Our target is a HEPN domain-containing protein from Pseudonocardiaceae.

Its sequence is: MSHPLGPLAHNMTAYAIYATAQAEMRRAYALIDAGNYLGAAEEIDSAARAAEVLVIASEGVDEGRAEHWRRVVHARRRFAERARGRGRGTRVPGGGVCGSPPTARGRGR

We start from this antibody Fv, with the heavy chain (HC) and light chain (LC) each numbered sequentially: VH: QITLKESGPTLVKPTQTLTLTCTFSGFSLSSDVVAISWIRQPPGKALEWLALIFSSDTKYNNPSLKSRLTVTKDTSKNQVVLTMTNMDPVDTATYYCARLARFFSFGYWGQGTLVTVSS VL: DIQMTQSPSSLSTSVGDRVTITCRASQGIRSNLAWYQQKPGKAPKLLIYEASRLQSGVASRFSGSGSGTDFTFTISSLQPEDVATYFCQQINNLPWTFGQGTKLEIK

The two are predicted to dock like this:
């Protein structure tokens, strides 16, 4: 399997966006392990936005890579929503579950 | 048909804040994965990339202007807004909005709006 | 920032002539370069991306080549409607930067 960026692997703009998103995902997993689900959701959302950049950059260059990044956007958005759902259930200091119902965000494809 | 159009004041005094709006049709901030950039061209000089905003609200600014630039979007109006503080006569330029396309190129441009900064 | 230097700054030639414009990057950008045409009073139009790939709807007399730091844009046979200013843009590093342009006129 070639590099996840395909023909963009040598474009430094694309590489920087990709590398930043990979670091965000690593941080998100660490935050989940620490029980900070809302913080994890923020990192995952940022990584999903980075994947959106890579969709646009790949279109017309390598449609297989564009489709790959579309799937990554969708997966990351769903992951962030799951993390937020867990975080909304996290007890606030002083005993209560957060009083606001979960807010549904538009789901990606 | 994809179109973009810049609107805002054409004359600004030094130190004032410039606000420009890019209104587009043929694609949607709410349903499409798109990115809009602001690019300026001083008379007789090279184009200068200013900022980029995605439909997701991801933003990149030219670091040479970072403290002066704000780019926002209004998804419901299908608009992107550039705000630039502390305008100076050297900021006199034609300001374009453009849509990012394949390989980070700009495939669709507005017609541009000339902004003159003078006392 | 990557500086983009175009040559020549202006050019006057005849219909039917071969036109060559060059663009040099201050550091390697591989093939991460685009070429634009800008007619007076109009926005730039994308002609070539990825150094050599022709944008859809662009006439085949336009071409581009090069990699690394040195790039060439060619019009194989100049037509009257090609009077314009031509710009390169590097897309390898943020901030993206443009060449200063080459003004093309017909004698």
């Amino acid at each position: 399997m070639s590099h996840p960026l395909g023909p963009l692997a040598h474009n430094m703009t694309a590489y920087a966006i990709y590398a930043t998103a990979q670091a965000e995902m690593r941080r998100a997993y660490a935050l989940i392990d620490a029980g900070n689900y809302l913080g994890a959701a923020e990192e995952i959302d940022s990584a999903a936005r980075a994947a959106e950049v890579l969709v646009i950059a790949s279109e017309g260059v390598d449609e297989g890579r564009a489709e790959h990044w579309r799937r990554v956007v969708h997966a990351r958005r769903r992951f962030a929503e799951r993390a937020r759902g867990r975080g909304r259930g996290t007890r606030v200091p002083g005993g209560g579950v957060c009083g606001s119902p979960p807010t549904a965000r538009g789901r990606g494809r | 048909q994809i179109t973009l159009k810049e609107s805002g004041p054409t004359l600004v005094k030094p130190t004032q804040t410039l606000t420009l709006t890019c209104t587009f049709s043929g694609f949607s901030l709410s349903s499409d994965v798109v990115a809009i950039s602001w690019i300026r061209q001083p008379p007789g000089k090279a184009l200068e990339w200013l900022a980029l905003i995605f439909s997701s609200d991801t933003k990149y600014n030219n670091p040479s202007l970072k403290s002066r630039l704000t780019v926002t979007k209004d998804t419901s109006k299908n608009q992107v807004v550039l705000t630039m503080t502390n305008m100076d006569p050297v900021d006199t330029a034609t300001y374009y909005c453009a849509r990012l396309a394949r390989f980070f190129s700009f495939g669709y441009w507005g017609q541009g709006t000339l902004v003159t900064v003078s006392s | 920032d990557i500086q983009m230097t175009q040559s020549p700054s202006s050019l006057s030639t005849s219909v039917g002539d071969r036109v060559t414009i060059t663009c040099r990057a201050s550091q390697g950008i591989r093939s991460n370069l685009a070429w634009y045409q800008q007619k007076p009073g109009k926005a730039p139009k994308l002609l070539i991306y990825e150094a050599s790939r022709l944008q859809s709807g662009v006439a085949s007399r336009f071409s581009g080549s090069g990699s690394g730091t040195d790039f060439t844009f060619t019009i194989s046979s100049l037509q009257p409607e090609d009077v314009a200013t031509y710009f390169c843009q590097q897309i390898n590093n943020l901030p993206w930067t443009f060449g200063q342009g080459t003004k093309l006129e017909i004698k």

All the structures and binding effects that follow are predicted by computation, and none is measured.

The first design combines HC p.Phe104His with LC p.Asn32Leu, and it is a poorer predicted binder than the start. HC Phe104, in CDR-H3, lies against target Asn11, Thr13, Ala14, Val53 and Ala57, while LC Asn32, in CDR-L1, hydrogen-bonds to target Asn11. The variant cannot be placed reliably, so its contacts are unknown. A more polar ring may suit that patch badly, and a leucine side chain cannot hydrogen-bond, so either replacement could be responsible. We keep neither.

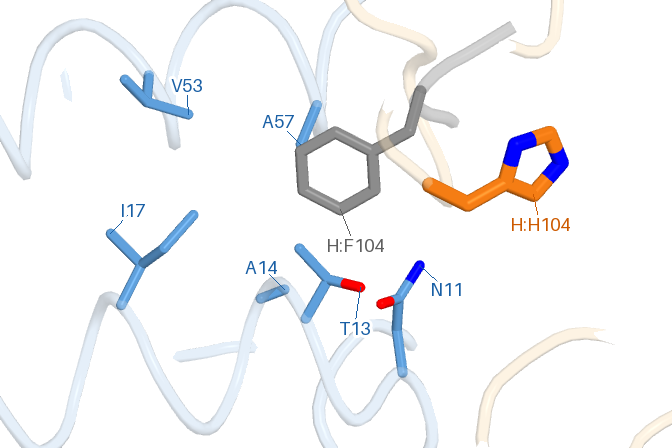
HC p.Phe104His, with the old side chain in gray and the new one in orange, is shown among target Asn11, Thr13, Ala14, Val53 and Ala57 in blue. Each close-up shows one of several predicted models, with close polar atoms joined by dashes; some don't hold up in repeat predictions, and the text doesn't count them.

Pairing HC p.Tyr60Val with LC p.Arg53Met leaves predicted binding about the same. HC Tyr60, in CDR-H2, only grazes target Ile17 and Val53, and LC Arg53, in CDR-L2, hardly reaches target Val61. There may be little to lose at either position, although the variant's placement is uncertain. The start remains the best design so far.

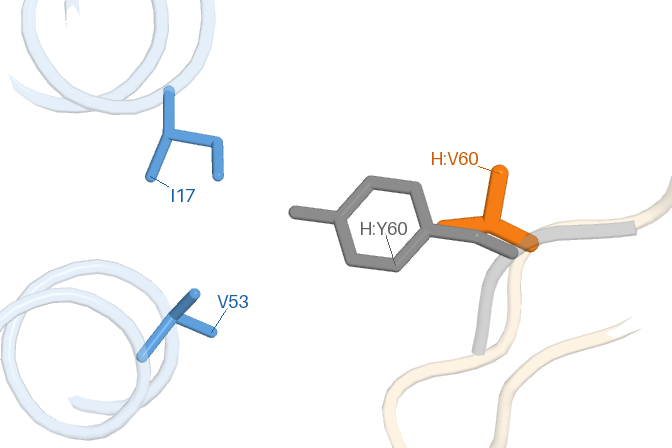
HC p.Tyr60Val is shown with target Ile17 and Val53.

HC p.Phe103Val together with HC p.Phe104Met is computed to be unfavorable. HC Phe103 rests on target Leu8 and Val61 and makes a backbone-to-backbone hydrogen bond with target Ala57, which HC Phe104 also touches. No dependable structure emerges without the two rings. Both new side chains are hydrophobic, which suggests that hydrophobicity alone is not enough for this part of CDR-H3, and we drop the pair.

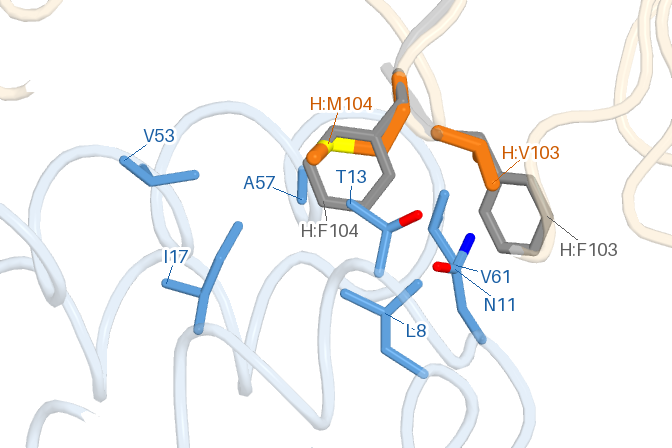
HC p.Phe103Val and HC p.Phe104Met appear with target Leu8, Asn11, Thr13, Val53, Ala57 and Val61.

With HC p.Phe103Lys alone, the antibody is less likely to bind, by the model. We cannot say where the lysine settles, but a charge is plausibly unwelcome beside target Leu8 and Val61, the nonpolar neighbors of the original ring. We stay with the start.

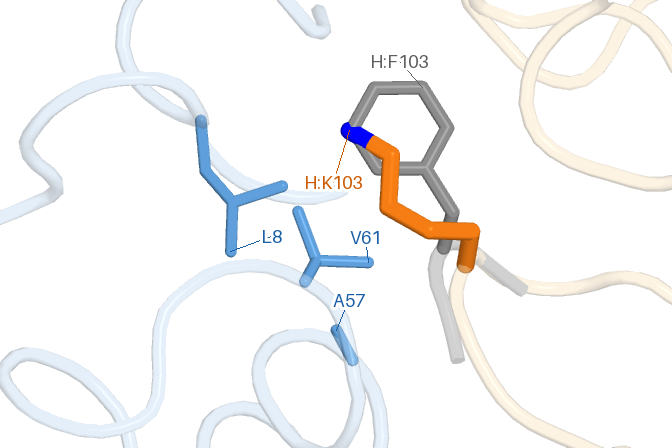
HC p.Phe103Lys is drawn beside target Leu8, Ala57 and Val61.

In CDR-H1, HC p.Val33Tyr gives a better predicted binder. The valine touches target Glu52 and Ile56. The tyrosine keeps both and extends to target Val55 and Arg70, and next door HC Asp32 gains a salt bridge with target Arg77. The larger ring seems to cover helical surface that valine is too short to reach. This becomes the best design so far.

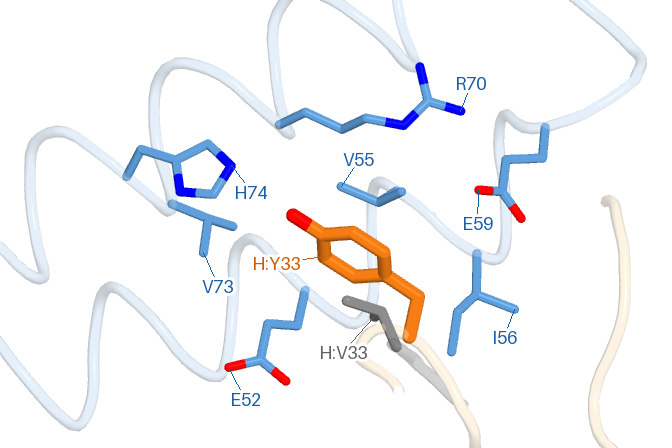
HC p.Val33Tyr is shown with target Glu52, Val55, Ile56 and Arg70.

On that background, LC p.Ile91Thr in CDR-L3 is computed to be strongly favorable. The isoleucine uses its backbone to hydrogen-bond with target Asn11 and Thr13, and the threonine retains only the bond to Asn11, so the contacts do not explain the gain. Perhaps a smaller, more polar side chain lets the loop sit more comfortably. We carry it forward along with HC Tyr33.

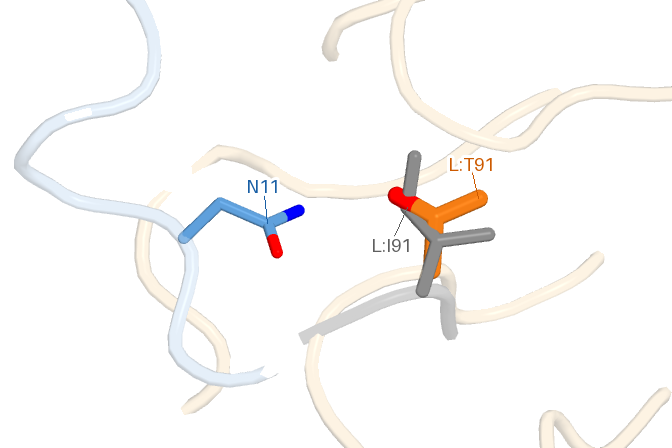
LC p.Ile91Thr appears next to target Asn11.

Now take HC p.Arg102Lys with HC p.Phe104Ser, a much poorer predicted binder than the best design so far. HC Arg102 hydrogen-bonds to the backbone of target Glu59 and lies along target Gly60 and Val61. The variant has no trustworthy placement. Lysine preserves the charge, whereas serine gives up the whole ring that spans target Asn11, Thr13, Ala14, Val53 and Ala57. That makes serine the likelier cause, though the pair cannot prove it. Neither is kept.

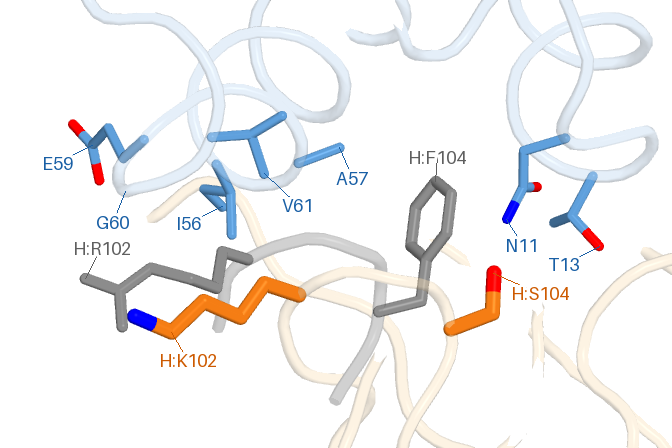
HC p.Arg102Lys and HC p.Phe104Ser are shown with target Asn11, Thr13, Ala57, Glu59, Gly60 and Val61.

Combining HC p.Tyr33Gly and HC p.Arg102Phe makes the antibody far less likely to bind, by the model. Where the tyrosine covers target Glu52, Val55, Ile56 and Arg70, glycine merely brushes Ile56. Phenylalanine at HC 102 still meets target Val61 but loses the arginine's contacts with target Glu59 and Gly60. The result fits a useful role for HC Tyr33, although both positions give something up, and we discard this design.

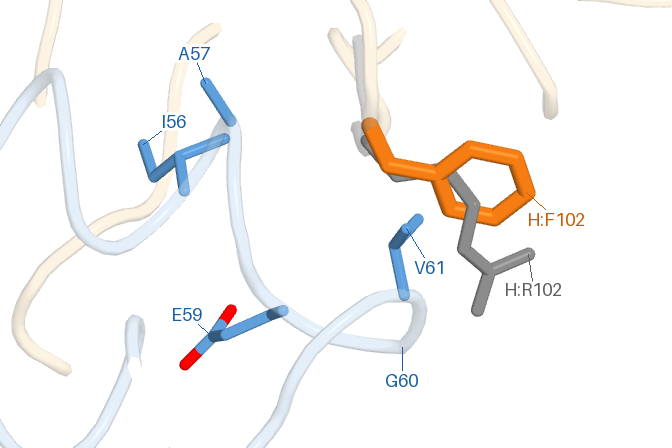
HC p.Arg102Phe is drawn with target Glu59, Gly60 and Val61.

HC p.Tyr60Glu plus HC p.Phe104Tyr is computed to be strongly unfavorable. The new geometry is uncertain, so we reason from the old. Tyrosine adds a hydroxyl to a ring already surrounded by target residues, including Ala14, Val53 and Ala57, and glutamate brings a charge near the nonpolar target Ile17 and Val53. Either could be costly, and we take neither forward.

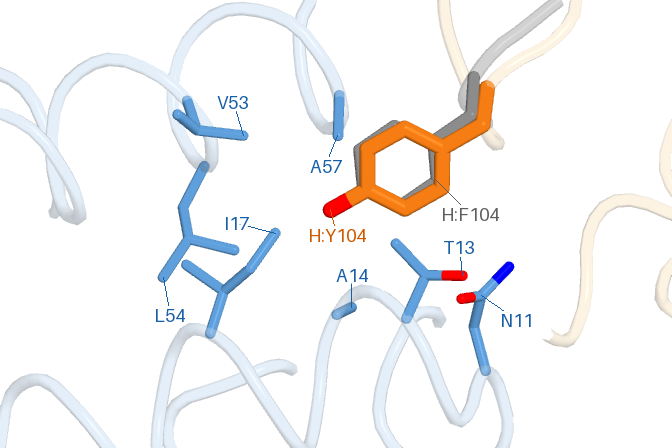
HC p.Phe104Tyr is shown among target Asn11, Thr13, Ala14, Ile17, Val53 and Ala57.

Over in CDR-L1, LC p.Arg30Leu is computed to be roughly neutral. Arginine and leucine both lean on target His10, so this contact does not appear to need a positive charge. The best design so far keeps its arginine.

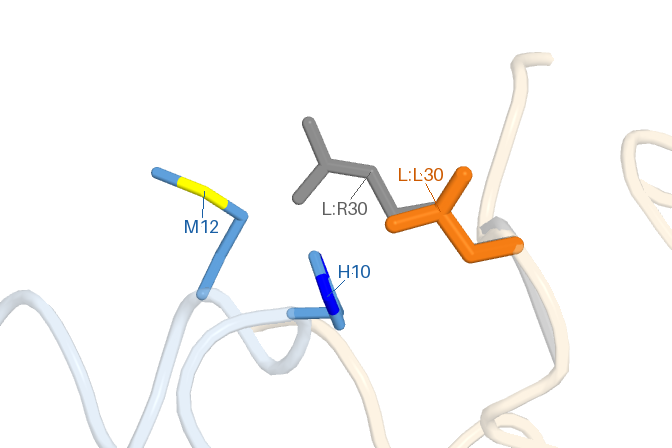
LC p.Arg30Leu appears with target His10 and Met12.

The design carrying LC p.Asn92Lys and LC p.Leu94Gln is a poorer predicted binder. Lysine preserves the backbone hydrogen bonds to target Met12 and Thr13 but lacks the asparagine's side-chain bond to the Met12 backbone. Glutamine touches target Thr13, as leucine does, and adds a bond to it through its own backbone. Elsewhere, some new packing appears, but LC Asn32 loses a bond to the backbone of target His10. The lost hydrogen bonds may outweigh the gains, and we leave both replacements behind.

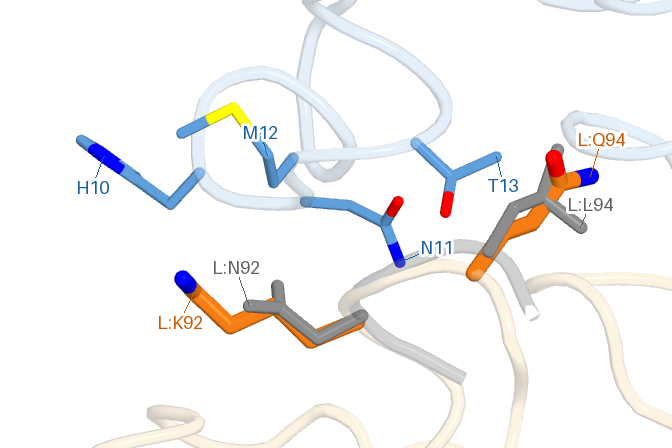
LC p.Asn92Lys and LC p.Leu94Gln are shown along target His10, Asn11, Met12 and Thr13.

When HC p.Phe54Trp accompanies LC p.Asn92Thr, we get a much poorer predicted binder. Tryptophan, in CDR-H2, meets target Val53 and Ile56 just as phenylalanine does. Threonine keeps the asparagine's hydrogen bonds but no longer packs against target Met12. Meanwhile, HC Ser56 loses its bond to target Glu52, and HC Leu100 comes away from target Ile56. The bulkier ring may be displacing its neighbors, but we cannot separate its effect from the threonine's. Both are set aside.

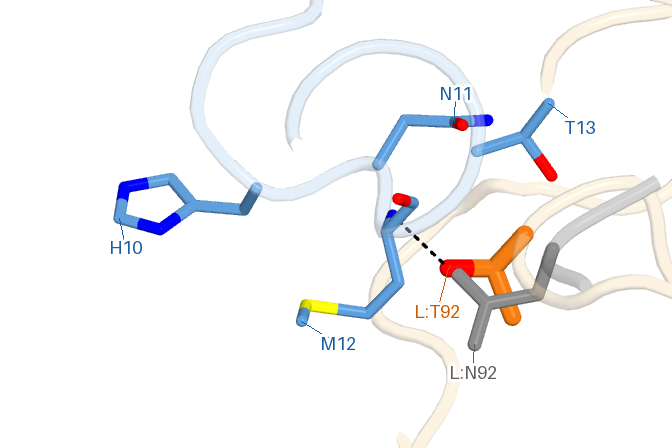
LC p.Asn92Thr is drawn with target His10, Asn11, Met12 and Thr13.

With HC p.Ser56Asp and LC p.Thr91Gln, the model finds binding far less likely. HC Ser56 sits against target Arg49 and hydrogen-bonds to target Glu52. Aspartate trades that bond for a negative charge close to the glutamate, a likely source of repulsion. Glutamine at LC 91 keeps the backbone bond to target Asn11, but we have seen this position matter without much change in contacts, so it may contribute too. We retain serine and threonine.

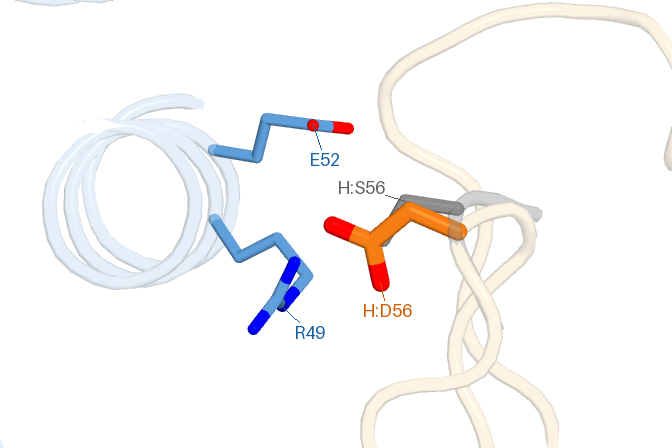
HC p.Ser56Asp is shown with target Arg49 and Glu52.

Back in CDR-H3, HC p.Leu100Val is computed to be unfavorable. Leucine presses against target Ile56, which the shorter valine scarcely reaches, and the salt bridge between HC Asp32 and target Arg77 also disappears. Reach seems to matter here, and the leucine stays.

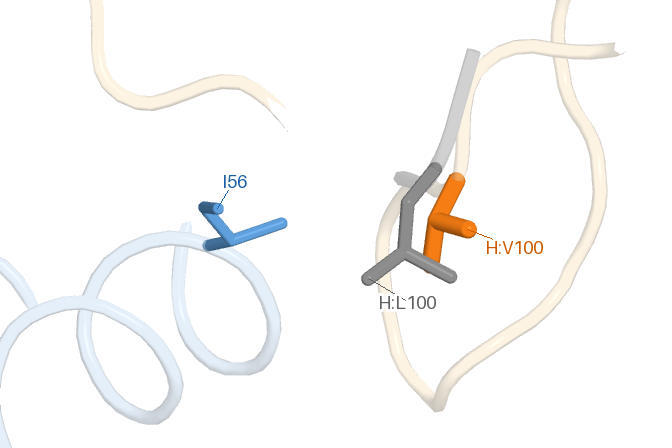
HC p.Leu100Val appears beside target Ile56.

HC p.Phe103Gly with LC p.Arg30Asn makes the antibody more likely to bind, by the model. Glycine gives up the ring's packing against target Pro7, Leu8 and Val61 but holds the backbone bond to target Ala57. HC Arg102 also leaves target Val61, while LC Glu50 gains contact with it, and LC Tyr49 now touches target Gly60 and bonds to its backbone. Asparagine at LC 30 stays against target His10 and adds a hydrogen bond to its backbone.

Why might glycine be tolerated at HC 103 when lysine is not? Removing the side chain may let the light chain approach, without introducing a charge. Still, neither replacement is tested alone, so they enter the best design so far as a pair.

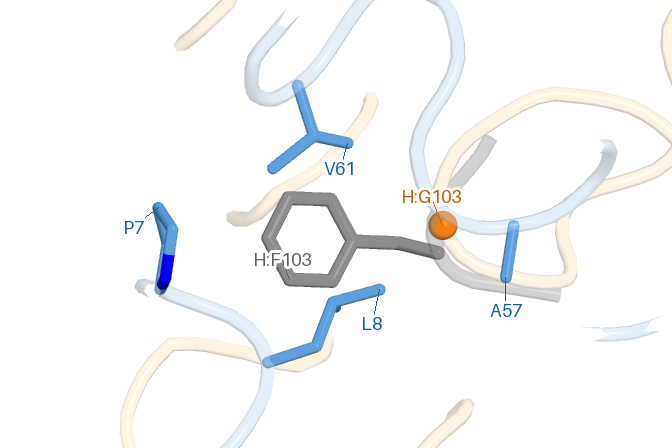
HC p.Phe103Gly is shown with target Pro7, Leu8, Ala57 and Val61.

Adding HC p.Val34Phe and HC p.Ala101Val yields a poorer predicted binder. Both positions only skim target Ile56, before and after. However, HC Leu100 loses its packing with that residue, LC Tyr49 loses its packing with target Gly60, and LC Arg53 loses a bond to the Gly60 backbone. The added bulk may shift the loops while offering no firm contact in return, and we do not keep it.

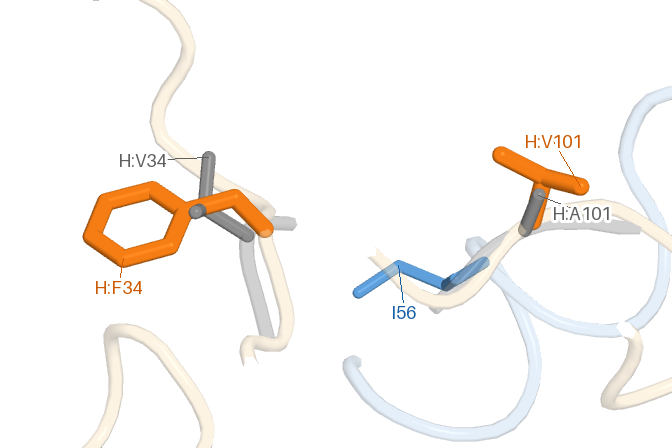
HC p.Val34Phe and HC p.Ala101Val are drawn with target Ile56.

HC p.Leu100His leaves the design less likely to bind, by the model. Unlike leucine on target Ile56, histidine finds no lasting partner. Other contacts rearrange: HC Ala35 picks up target Ile56, the backbone bond of HC Gly103 moves from target Ala57 to Glu59, and HC Phe104 loses target Ala14. Taken with the valine result, this suggests a need for both leucine's length and its nonpolar character, so we keep it.

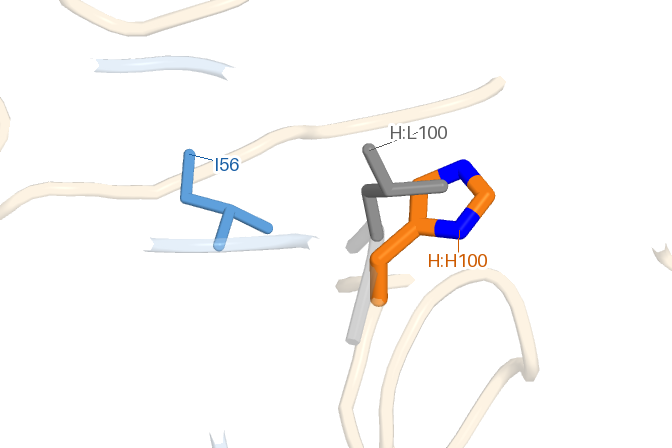
HC p.Leu100His is shown with target Ile56.

Together, HC p.Ala101Tyr and HC p.Arg102Gly are computed to be favorable. The alanine grazes target Ile56 and Ala57, and the tyrosine is similarly loose against target Ile56, Glu59 and Gly60. Glycine exchanges the arginine's packing against target Gly60 for only glancing contacts. The light chain also loses some interactions with target Met12, Thr13 and Gly60, so the contacts do not account for the improvement. A change in the preferred shape of CDR-H3 is one possibility. We keep both replacements.

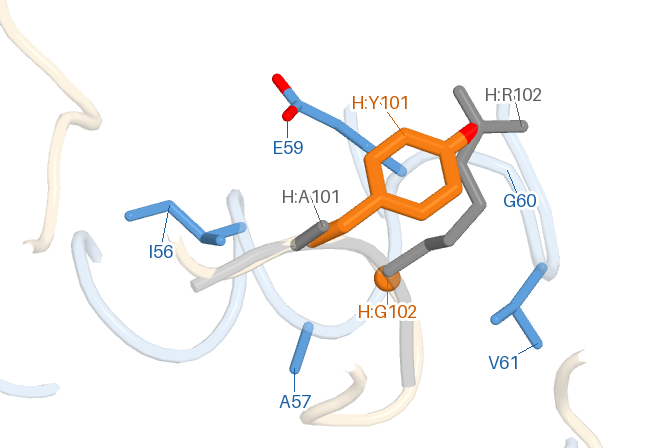
HC p.Ala101Tyr and HC p.Arg102Gly appear with target Ile56, Ala57, Glu59, Gly60 and Val61.

That design is the best overall, a far better predicted binder than the start, with a confidently modelled interface. It carries HC p.Val33Tyr, HC p.Ala101Tyr, HC p.Arg102Gly and HC p.Phe103Gly, along with LC p.Arg30Asn and LC p.Ile91Thr.

Its sequence is: VH: QITLKESGPTLVKPTQTLTLTCTFSGFSLSSDYVAISWIRQPPGKALEWLALIFSSDTKYNNPSLKSRLTVTKDTSKNQVVLTMTNMDPVDTATYYCARLYGGFSFGYWGQGTLVTVSS VL: DIQMTQSPSSLSTSVGDRVTITCRASQGINSNLAWYQQKPGKAPKLLIYEASRLQSGVASRFSGSGSGTDFTFTISSLQPEDVATYFCQQTNNLPWTFGQGTKLEIK

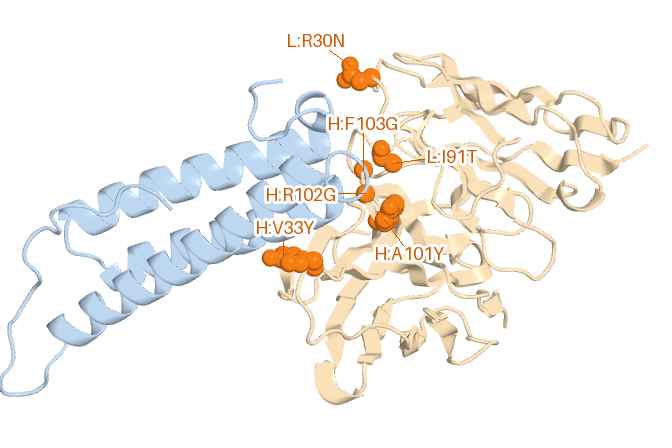
The whole final complex shows the target in pale blue and the antibody in pale orange, with side chains that differ from the start as orange spheres.

So what does this target want from a binder? On the heavy chain, the predictions favor aromatic and nonpolar side chains around target Ile56: tyrosine at HC 33, phenylalanine at HC 54 and leucine at HC 100. HC Asp32 adds a salt bridge to target Arg77, and HC Phe104 spans the gap from target Thr13 and Ala14 to Val53 and Ala57. Every design that replaces either phenylalanine fares worse, though always alongside another replacement. At HC 101 to 103, the favored stretch is Tyr-Gly-Gly, which keeps the backbone bond to target Ala57 and may leave room for LC Tyr49, Glu50 and Arg53 around target Val61.

On the light chain, the predictions favor compact polar residues along target His10 to Thr13, where many of the hydrogen bonds involve backbone atoms. That means asparagine at LC 30, 32 and 92 and, with the clearest evidence, threonine at LC 91.

As for what to avoid, the predictions argue most directly against lysine at HC 103 and a shorter or polar side chain at HC 100. More tentatively, because the evidence comes from pairs, they disfavor an acid at HC 56 facing target Glu52, extra bulk at HC 34 or HC 54, and anything that disturbs the fit of HC Phe104.